Biochemist: How does a nanobody grip a site where charged side chains, exposed backbone and aromatic rings lie side by side? That is the problem posed by this YlxR domain-containing protein from Arcanobacterium.

The target sequence: MNMAGFRDRIMVRTCIGCRDKACRNELLRVVACNDGTVYPDPQASMQGRGAWIHPCSKCVAQAVKTSQFARAFKRPIANTGAVVAYVSDFVRSAQLCANNPMKAGREPMGTR

The starting nanobody: EVQLVESGGGLVQAGGSLRLSCVASGIITDSNEMAWYRQPPGNERDWVATIHGRLILYADSVKGRFTVSRDNAKNTLYLQMNSLEPEDTATYYCWDRNRKIWGQGTLVTVSS

Computed backbone of the complex, before any changes:
């Protein structure tokens, strides 16, 4: 057996919203700046301590409601707006027909 | 003038596998949010999967069976489709959200 089991363990992270474990490619990395602003890091390339969250409205809302960003970064958090906005746009794009869908390609290839 | 061209569609028996390619005529990078959609005959276009950076999300109907990957050196997005069922029969489209462009599609027919 190759190192597949080992690689799976290093690729697993805990969502700060729901506390469930998931593969890190299913989670959005977020990073806090010194001014207390949290940014989305979908490329996982920003310097500093990261936290991980499901890119879904439920997990982001839970993390905001229960102050999980401040807990994860061990510092006061003043602004999570960029993460909320990113997840909102990502969920809309990914699901299209969820709560308020914008149809992908708007039936045939044209759009109105 | 970036175009997306899908290929790899065809006729396959249920339980089989196909790998679709989406080749971009311009540079795509990890900052490009790319997606796969499919349109079954006579139906609306459905979201299949999205990749942005290292973040990947799948529709529930394909999770565990389909895998998205990207090769930025080849400007290519892939969709590996395993355990195909007749309900997966559709024209598959590649979508670049940043550029708001669709490919022309590749037909996948899954026979029982």
């Amino acid at each position: 057996m190759n190192m597949a089991g080992f690689r799976d363990r290093i690729m697993v992270r805990t969502c700060i919203g729901c506390r469930d474990k998931a593969c890190r490619n299913e989670l959005l990395r977020v990073v806090a700046c010194n001014d207390g602003t949290v940014y989305p890091d979908p490329q996982a390339s920003m310097q500093g301590r990261g936290a991980w969250i499901h890119p879904c409205s439920k997990c982001v809302a839970q993390a905001v409601k229960t102050s999980q960003f401040a807990r994860a970064f061990k510092r006061p958090i003043a602004n999570t707006g960029a993460v909320v906005a990113y997840v909102s746009d990502f969920v809309r794009s990914a699901q299209l027909c969820a709560n308020n869908p914008m149809k992908a390609g708007r039936e045939p290839m044209g759009t109105r | 003038e970036v175009q997306l061209v899908e290929s790899g569609g065809g006729l396959v028996q249920a339980g089989g596998s196909l790998r679709l390619s989406c080749v971009a005529s311009g540079i795509i990078t990890d900052s490009n949010e790319m997606a796969w959609y499919r349109q079954p005959p006579g139906n609306e276009r459905d979201w299949v999967a999205t990749i942005h950076g290292r973040l990947i999300l799948y529709a529930d109907s394909v999770k565990g069976r389909f895998t998205v990957s990207r090769d930025n050196a080849k400007n290519t997005l892939y969709l590996q489709m395993n355990s195909l069922e007749p309900e997966d029969t559709a024209t598959y489209y590649c979508w670049d959200r940043n550029r708001k462009i669709w490919g022309q599609g590749t037909l996948v027919t899954v026979s029982s």

Structural biologist: All the structures and binding effects here are computed predictions, and none is measured. Numbering runs sequentially along each chain, without an antibody scheme. The nanobody's CDR2 loop meets the target around Arg24 to Leu27, the Pro42 loop and a helix bearing Tyr86 and Phe90. Its framework and CDR3 reach farther along that helix. Each nanobody mutant is compared with the parent sequence, meaning the best design so far.

Biochemist: Take G53Y+R54Y in CDR2. Gly53 grazes target Pro42 and Gln43. Arg54 lies against the like-charged target Arg24 and shares a backbone hydrogen bond with Pro42.

Structural biologist: The mutant is predicted to bind worse, and has no reliable placement. Two adjacent rings may crowd the loop, or it may need glycine's flexibility, but the changes cannot be separated here.

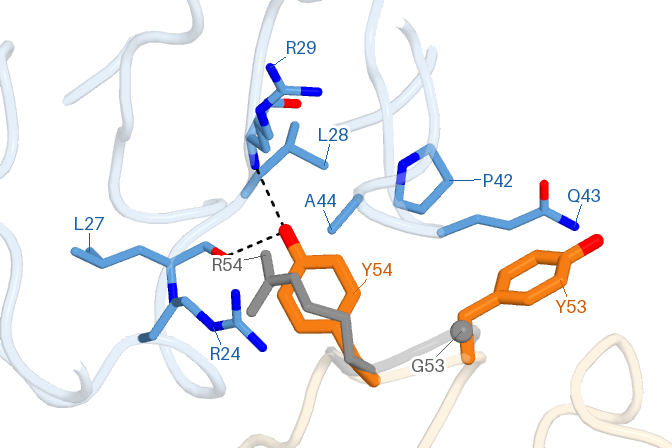
G53Y+R54Y near target Arg24, Pro42 and Gln43, with old side chains gray, new ones orange and target residues blue. In every panel, a dashed line is a polar contact in that particular model; the description keeps to bonds found in a majority of the models.

Biochemist: What about R54S+R97H? It replaces the arginine beside target Arg24 and the CDR3 arginine that hydrogen-bonds to target Ser93.

Structural biologist: That is predicted to weaken binding greatly, leaving the new contacts uncertain. Any relief of charge repulsion seems outweighed, perhaps because both replacements have less reach.

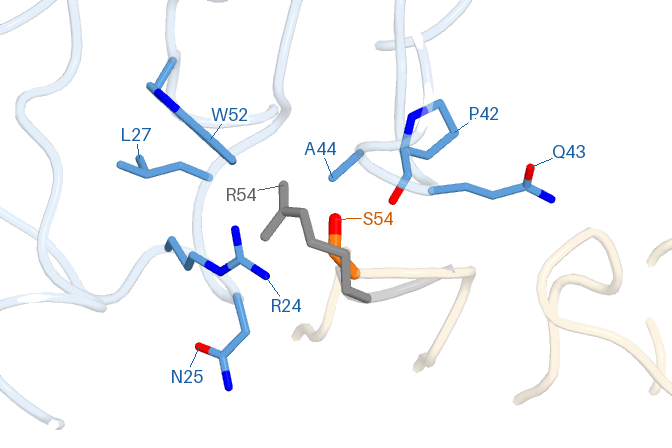
R54S laid onto the parent's pose, near target Arg24 and Pro42.

Biochemist: And S31R+G53R? Ser31 in CDR1 brushes target Gln43, while Gly53 skims both that residue and Pro42.

Structural biologist: It ranks far worse, with no convincing bound arrangement. Long, positive side chains may be hard to accommodate where such small residues sat.

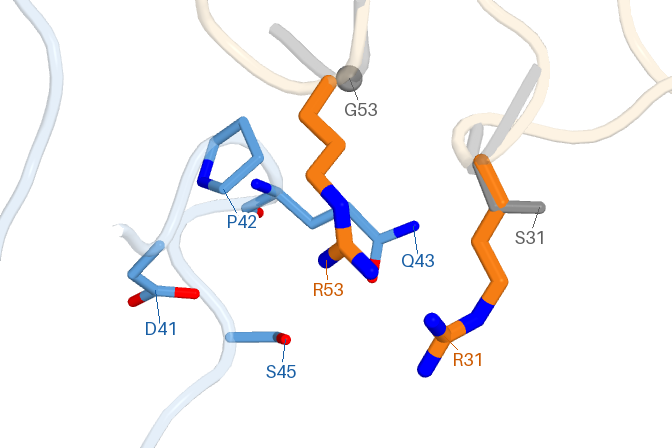
S31R+G53R overlaid on the parent's pose, beside target Asp41, Pro42 and Gln43.

Biochemist: What does R54F do alone, at the position resting on target Arg24?

Structural biologist: The predicted effect is strongly negative, and the ring's location is unresolved. Trading the positive charge for a plain aromatic ring is apparently not enough here.

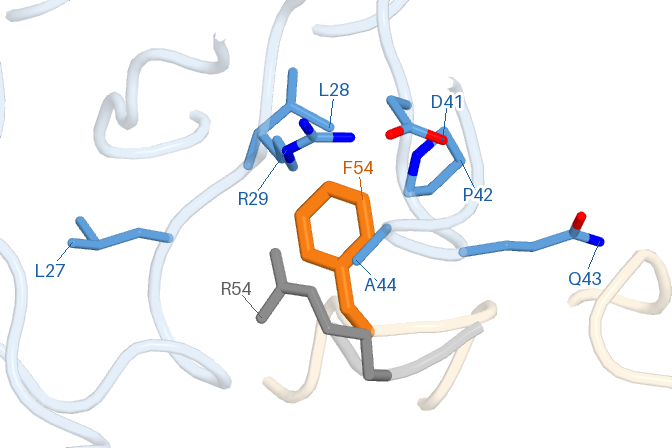
R54F placed on the parent's pose, near target Leu27, Arg29 and Pro42.

Biochemist: How about D30K+L57D? Asp30 in CDR1 hardly reaches target Gln43, and Leu57 in CDR2 leans on target Phe90.

Structural biologist: This pair is predicted to diminish binding sharply. No dependable complex emerges. Burying a carboxylate against a phenyl ring would plausibly be costly, though the charge reversal in CDR1 may contribute.

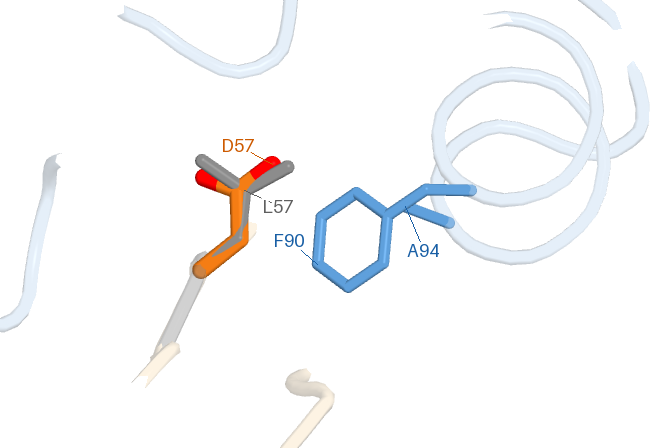
L57D laid onto the parent's pose, beside target Phe90 and Ala94.

Biochemist: G53K+R54Q+R97L alters the two CDR2 residues by target Pro42, along with the arginine bonded to target Ser93. How does it fare?

Structural biologist: It is predicted to bind far worse, and cannot be placed with confidence. Leucine's side chain cannot supply that hydrogen bond, and glycine is lost again, but any of the changes could be responsible.

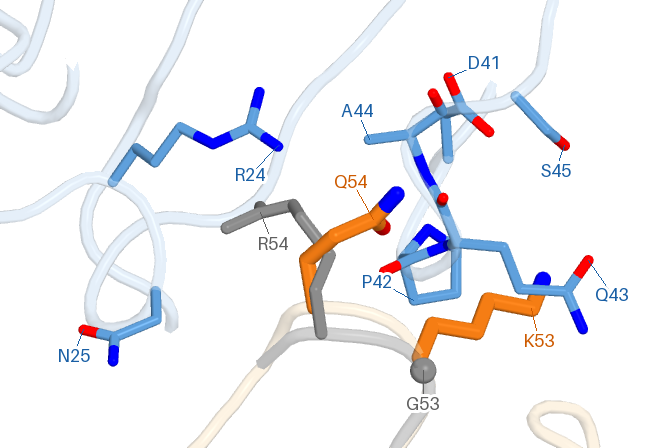
G53K+R54Q overlaid on the parent's pose, near target Arg24, Asp41 and Pro42.

Biochemist: And L55R+I56F? Leu55 nestles among target Glu26, Leu27, Pro55 and Phe90, while the nanobody's Ile56 pairs its backbone with that of target Asn25.

Structural biologist: The mutant ranks far worse, without a settled geometry. I suspect that arginine's charge is unwelcome in leucine's largely nonpolar niche, although the neighboring phenylalanine could also interfere.

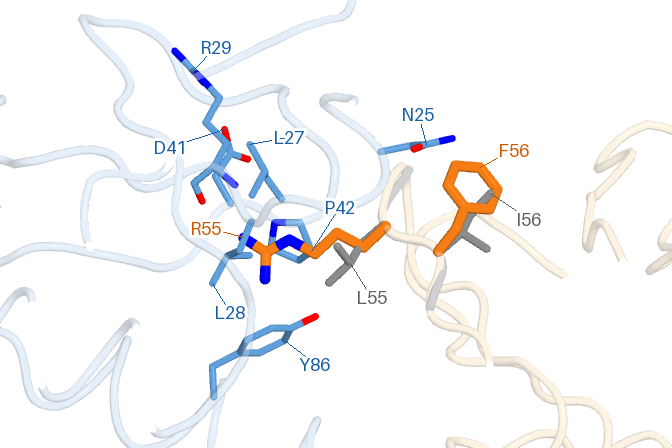
L55R+I56F placed on the parent's pose, near target Asn25, Leu27 and Tyr86.

Biochemist: Consider D30H+H52L+R54N. His52 in CDR2 touches target Pro42 and hydrogen-bonds to target Tyr86. The other two positions lie by target Gln43 and Arg24.

Structural biologist: Together they are predicted to weaken binding severely. The contacts are unclear, but leucine cannot reproduce histidine's side-chain hydrogen bond, which is one possible cost.

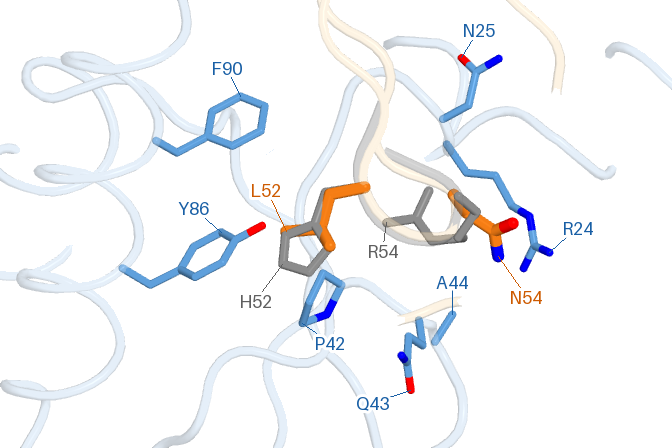
H52L+R54N laid onto the parent's pose, near target Arg24, Pro42 and Tyr86.

Biochemist: What of L55Q by itself, replacing the leucine between target Leu27 and Phe90?

Structural biologist: Its predicted effect is strongly negative, with no trustworthy pose. This isolates the nanobody's Leu55, and suggests that even a neutral polar group substitutes poorly for its branched hydrocarbon.

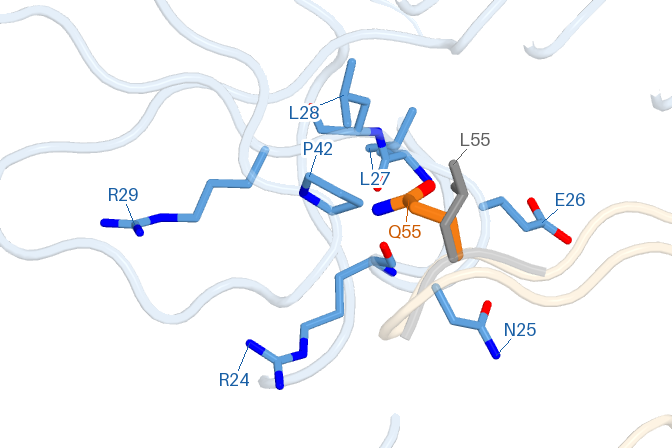
L55Q overlaid on the parent's pose, beside target Glu26, Leu27 and Leu28.

Biochemist: G53I+R54P+L55F rewrites the stretch touching target Pro42, Arg24 and Leu27. What happens?

Structural biologist: It ranks far worse, and the interface is undefined. Proline restricts the backbone and removes an amide hydrogen, while both neighbors grow bulkier, so the loop may lose its shape.

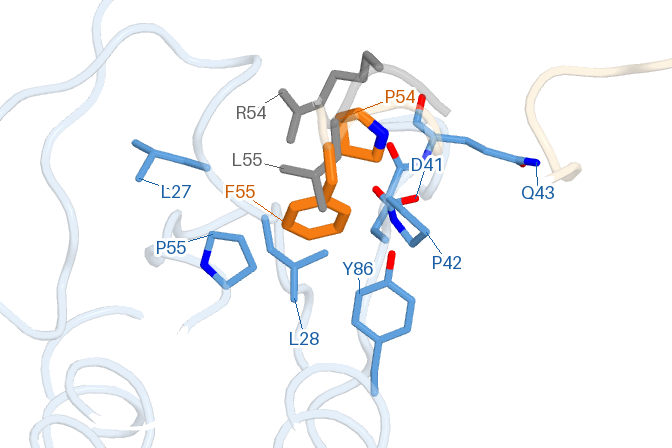
R54P+L55F placed on the parent's pose, near target Leu27, Pro42 and Tyr86.

Biochemist: And T50S+R54Y+I56T? In CDR2, Thr50 rests on target Phe90, Arg54 on target Arg24, and Ile56 has its backbone bond to target Asn25.

Structural biologist: This mutant is predicted to strengthen binding, and becomes the parent sequence. Tyr54 keeps the backbone bond to target Pro42 and fits against target Arg24, Asn25, Pro42, Gln43, Ala44 and Trp52. It also hydrogen-bonds to the target backbone at Leu27 and Arg29. Thr56 adds a bond to target Asn25's backbone, and Ser50 stays on target Phe90. The nanobody shifts, bringing His52 onto target Phe90 and Leu55 onto target Leu28, while framework Tyr37 leaves target Leu96.

Tyrosine removes a like charge and offers a hydroxyl that phenylalanine lacks, which could explain the contrast with R54F. Yet it ranks worse alongside G53Y, so context seems to matter, and the credit belongs to the whole trio.

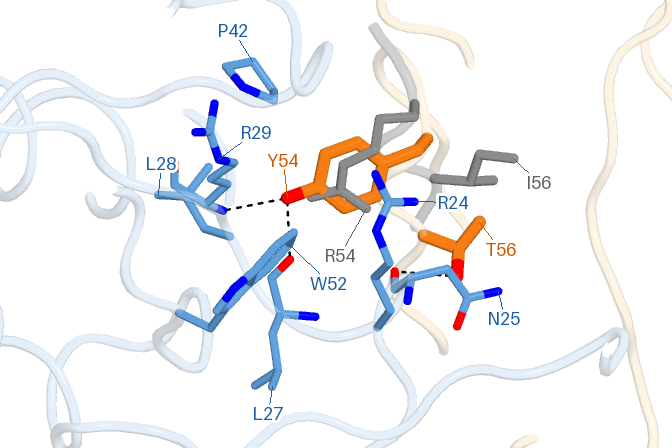
R54Y+I56T with target Asn25, Leu27, Arg29 and Trp52.

Biochemist: From that parent sequence, what about L55I+L57I? Both leucines touch target Phe90, and Leu55 also meets target Glu26, Leu27, Leu28 and Pro55.

Structural biologist: The pair is predicted to diminish binding greatly, and yields no credible placement. Isoleucine is just as greasy but branches nearer the backbone, so shape probably matters at one or both positions.

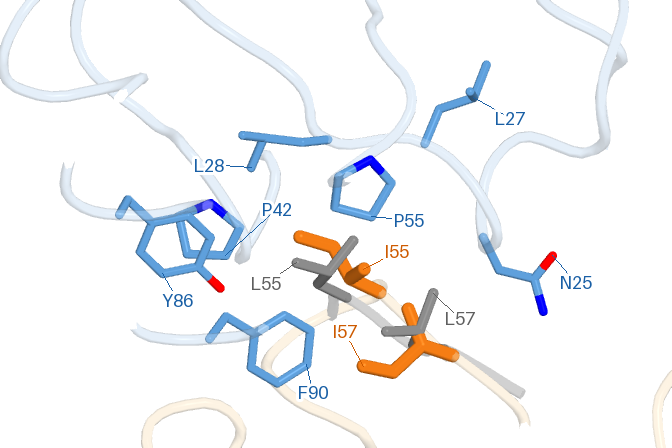
L55I+L57I with target Leu27, Leu28, Pro55 and Phe90.

Biochemist: How does L57A+R97K fare? Leu57 lies on target Phe90. In this parent sequence, Arg97 forms a salt bridge with target Asp89, besides touching and hydrogen-bonding to target Ser93.

Structural biologist: It is predicted to bind better, and both changes carry forward. Ala57 still reaches target Phe90, and Lys97 keeps the salt bridge while giving up target Ser93. A methyl group and a positive charge appear sufficient, though the contacts do not explain the gain.

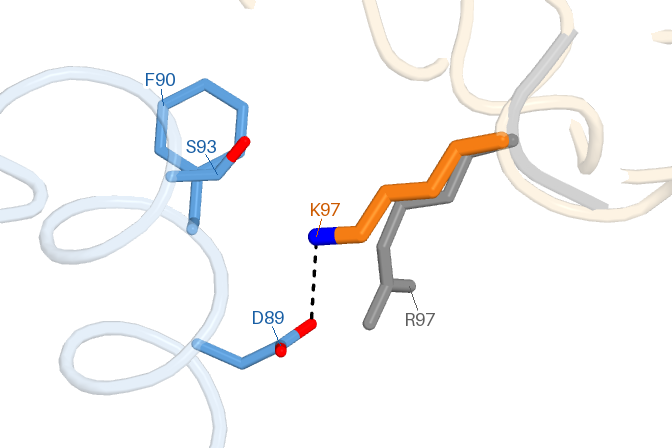
R97K near target Asp89, Phe90 and Ser93, with the old binder laid onto the new pose.

Biochemist: What about E33M in CDR1, where the glutamate sits against target Phe90?

Structural biologist: That change is predicted to boost binding, and joins the parent sequence. Met33 spreads across target Tyr86, Asp89 and Phe90. Ser50 gains a hydrogen bond to target Phe90's backbone, and Lys97 now presses against target Asp89. A flexible, nonpolar side chain probably suits the aromatic rings better, and it removes a negative charge near the aspartate.

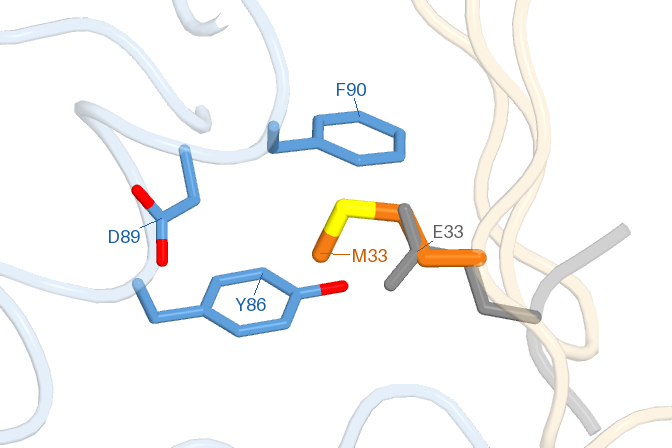
E33M with target Tyr86, Asp89 and Phe90.

Biochemist: And S50A+L55A? Ser50 has that bond to target Phe90, and Leu55 occupies the niche by target Leu27 and Leu28.

Structural biologist: The predicted effect is heavily negative, with no clear binding mode. Losing the hydroxyl removes a hydrogen-bonding group, and shortening the leucine probably leaves a gap. Either could matter.

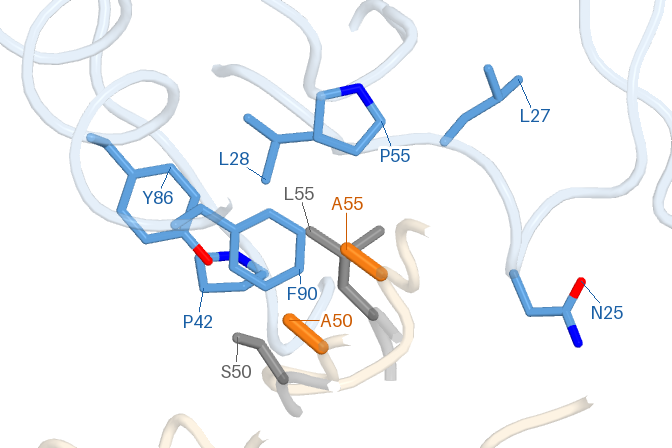
S50A+L55A with target Leu27, Leu28 and Phe90.

Biochemist: Consider I51L+H52I+Y54M. Ile51 only skims target Phe90, His52 contacts target Pro42, Tyr86 and Phe90, and Tyr54 bonds to the target backbone at Leu27 and Arg29.

Structural biologist: This mutant is predicted to bind far worse, and its contacts are indeterminate. Two hydrogen-bonding rings give way to nonpolar chains, which likely sacrifices both flat packing and polar anchoring, though no single change is isolated.

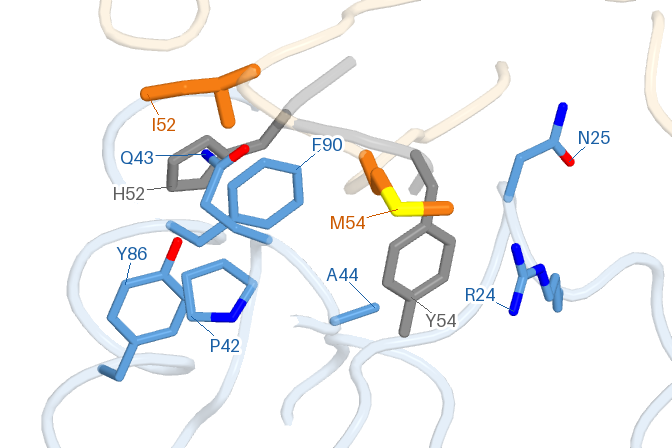
H52I+Y54M with target Arg24, Pro42, Tyr86 and Phe90.

Biochemist: What does S50W do, given that the serine touches target Phe90 and bonds to its backbone?

Structural biologist: It ranks far worse. Trp50 contacts target Phe90 and Ser93, but the hydrogen bond disappears and the nanobody moves. Met33 loses target Phe90, and framework Tyr37 loses its packing and hydrogen bond with target Ala94, which framework Trp47 now touches. The large ring seems to displace its neighbors from the helix.

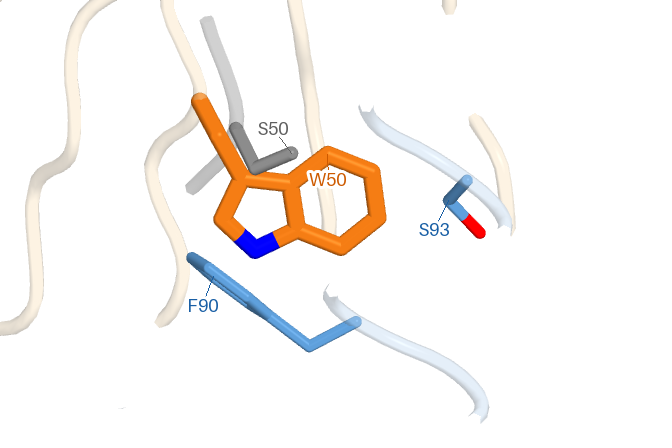
S50W with target Phe90 and Ser93.

Biochemist: Which design comes out best overall?

Structural biologist: The one carrying E33M+T50S+R54Y+I56T+L57A+R97K. It is predicted to bind far better than the starting nanobody, with a confidently modelled interface.

Its sequence: EVQLVESGGGLVQAGGSLRLSCVASGIITDSNMMAWYRQPPGNERDWVASIHGYLTAYADSVKGRFTVSRDNAKNTLYLQMNSLEPEDTATYYCWDKNRKIWGQGTLVTVSS

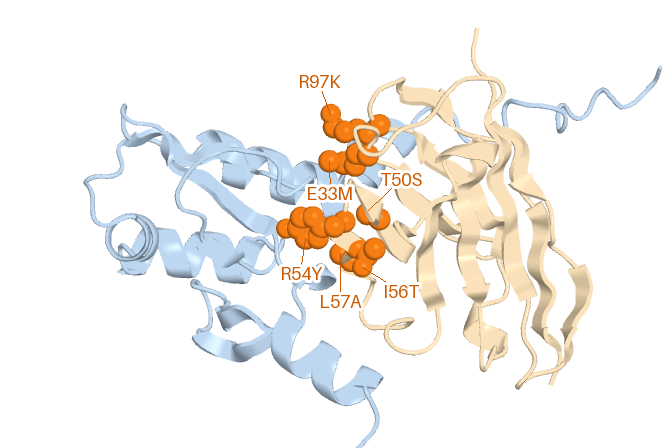
The whole final complex, with the target pale blue, the binder pale orange and side chains that differ from the start as orange spheres.

Biochemist: So what does this target want from a binder?

Structural biologist: The predictions favor an interface centered on CDR2. At nanobody position 54, they favor tyrosine, a ring able to hydrogen-bond to the target backbone, in company with Ser50 and Thr56. At 55 they favor leucine, fitted among target Leu27, Leu28, Pro55 and Phe90. Every mutant replacing it ranks far worse.

Around target Tyr86 and Phe90, they favor nonpolar Met33, hydrogen-bonding His52 and small side chains at 50 and 57. The nanobody's positive Lys97 pairs with target Asp89, while its Tyr37, Trp47 and Trp95 cover more of the helix.

They argue against great bulk at nanobody position 50, a negative charge at 33, a polar side chain at 55 and phenylalanine alone at 54. Keeping Gly53 and avoiding aspartate at 57 also look prudent, although that evidence comes only from combined changes.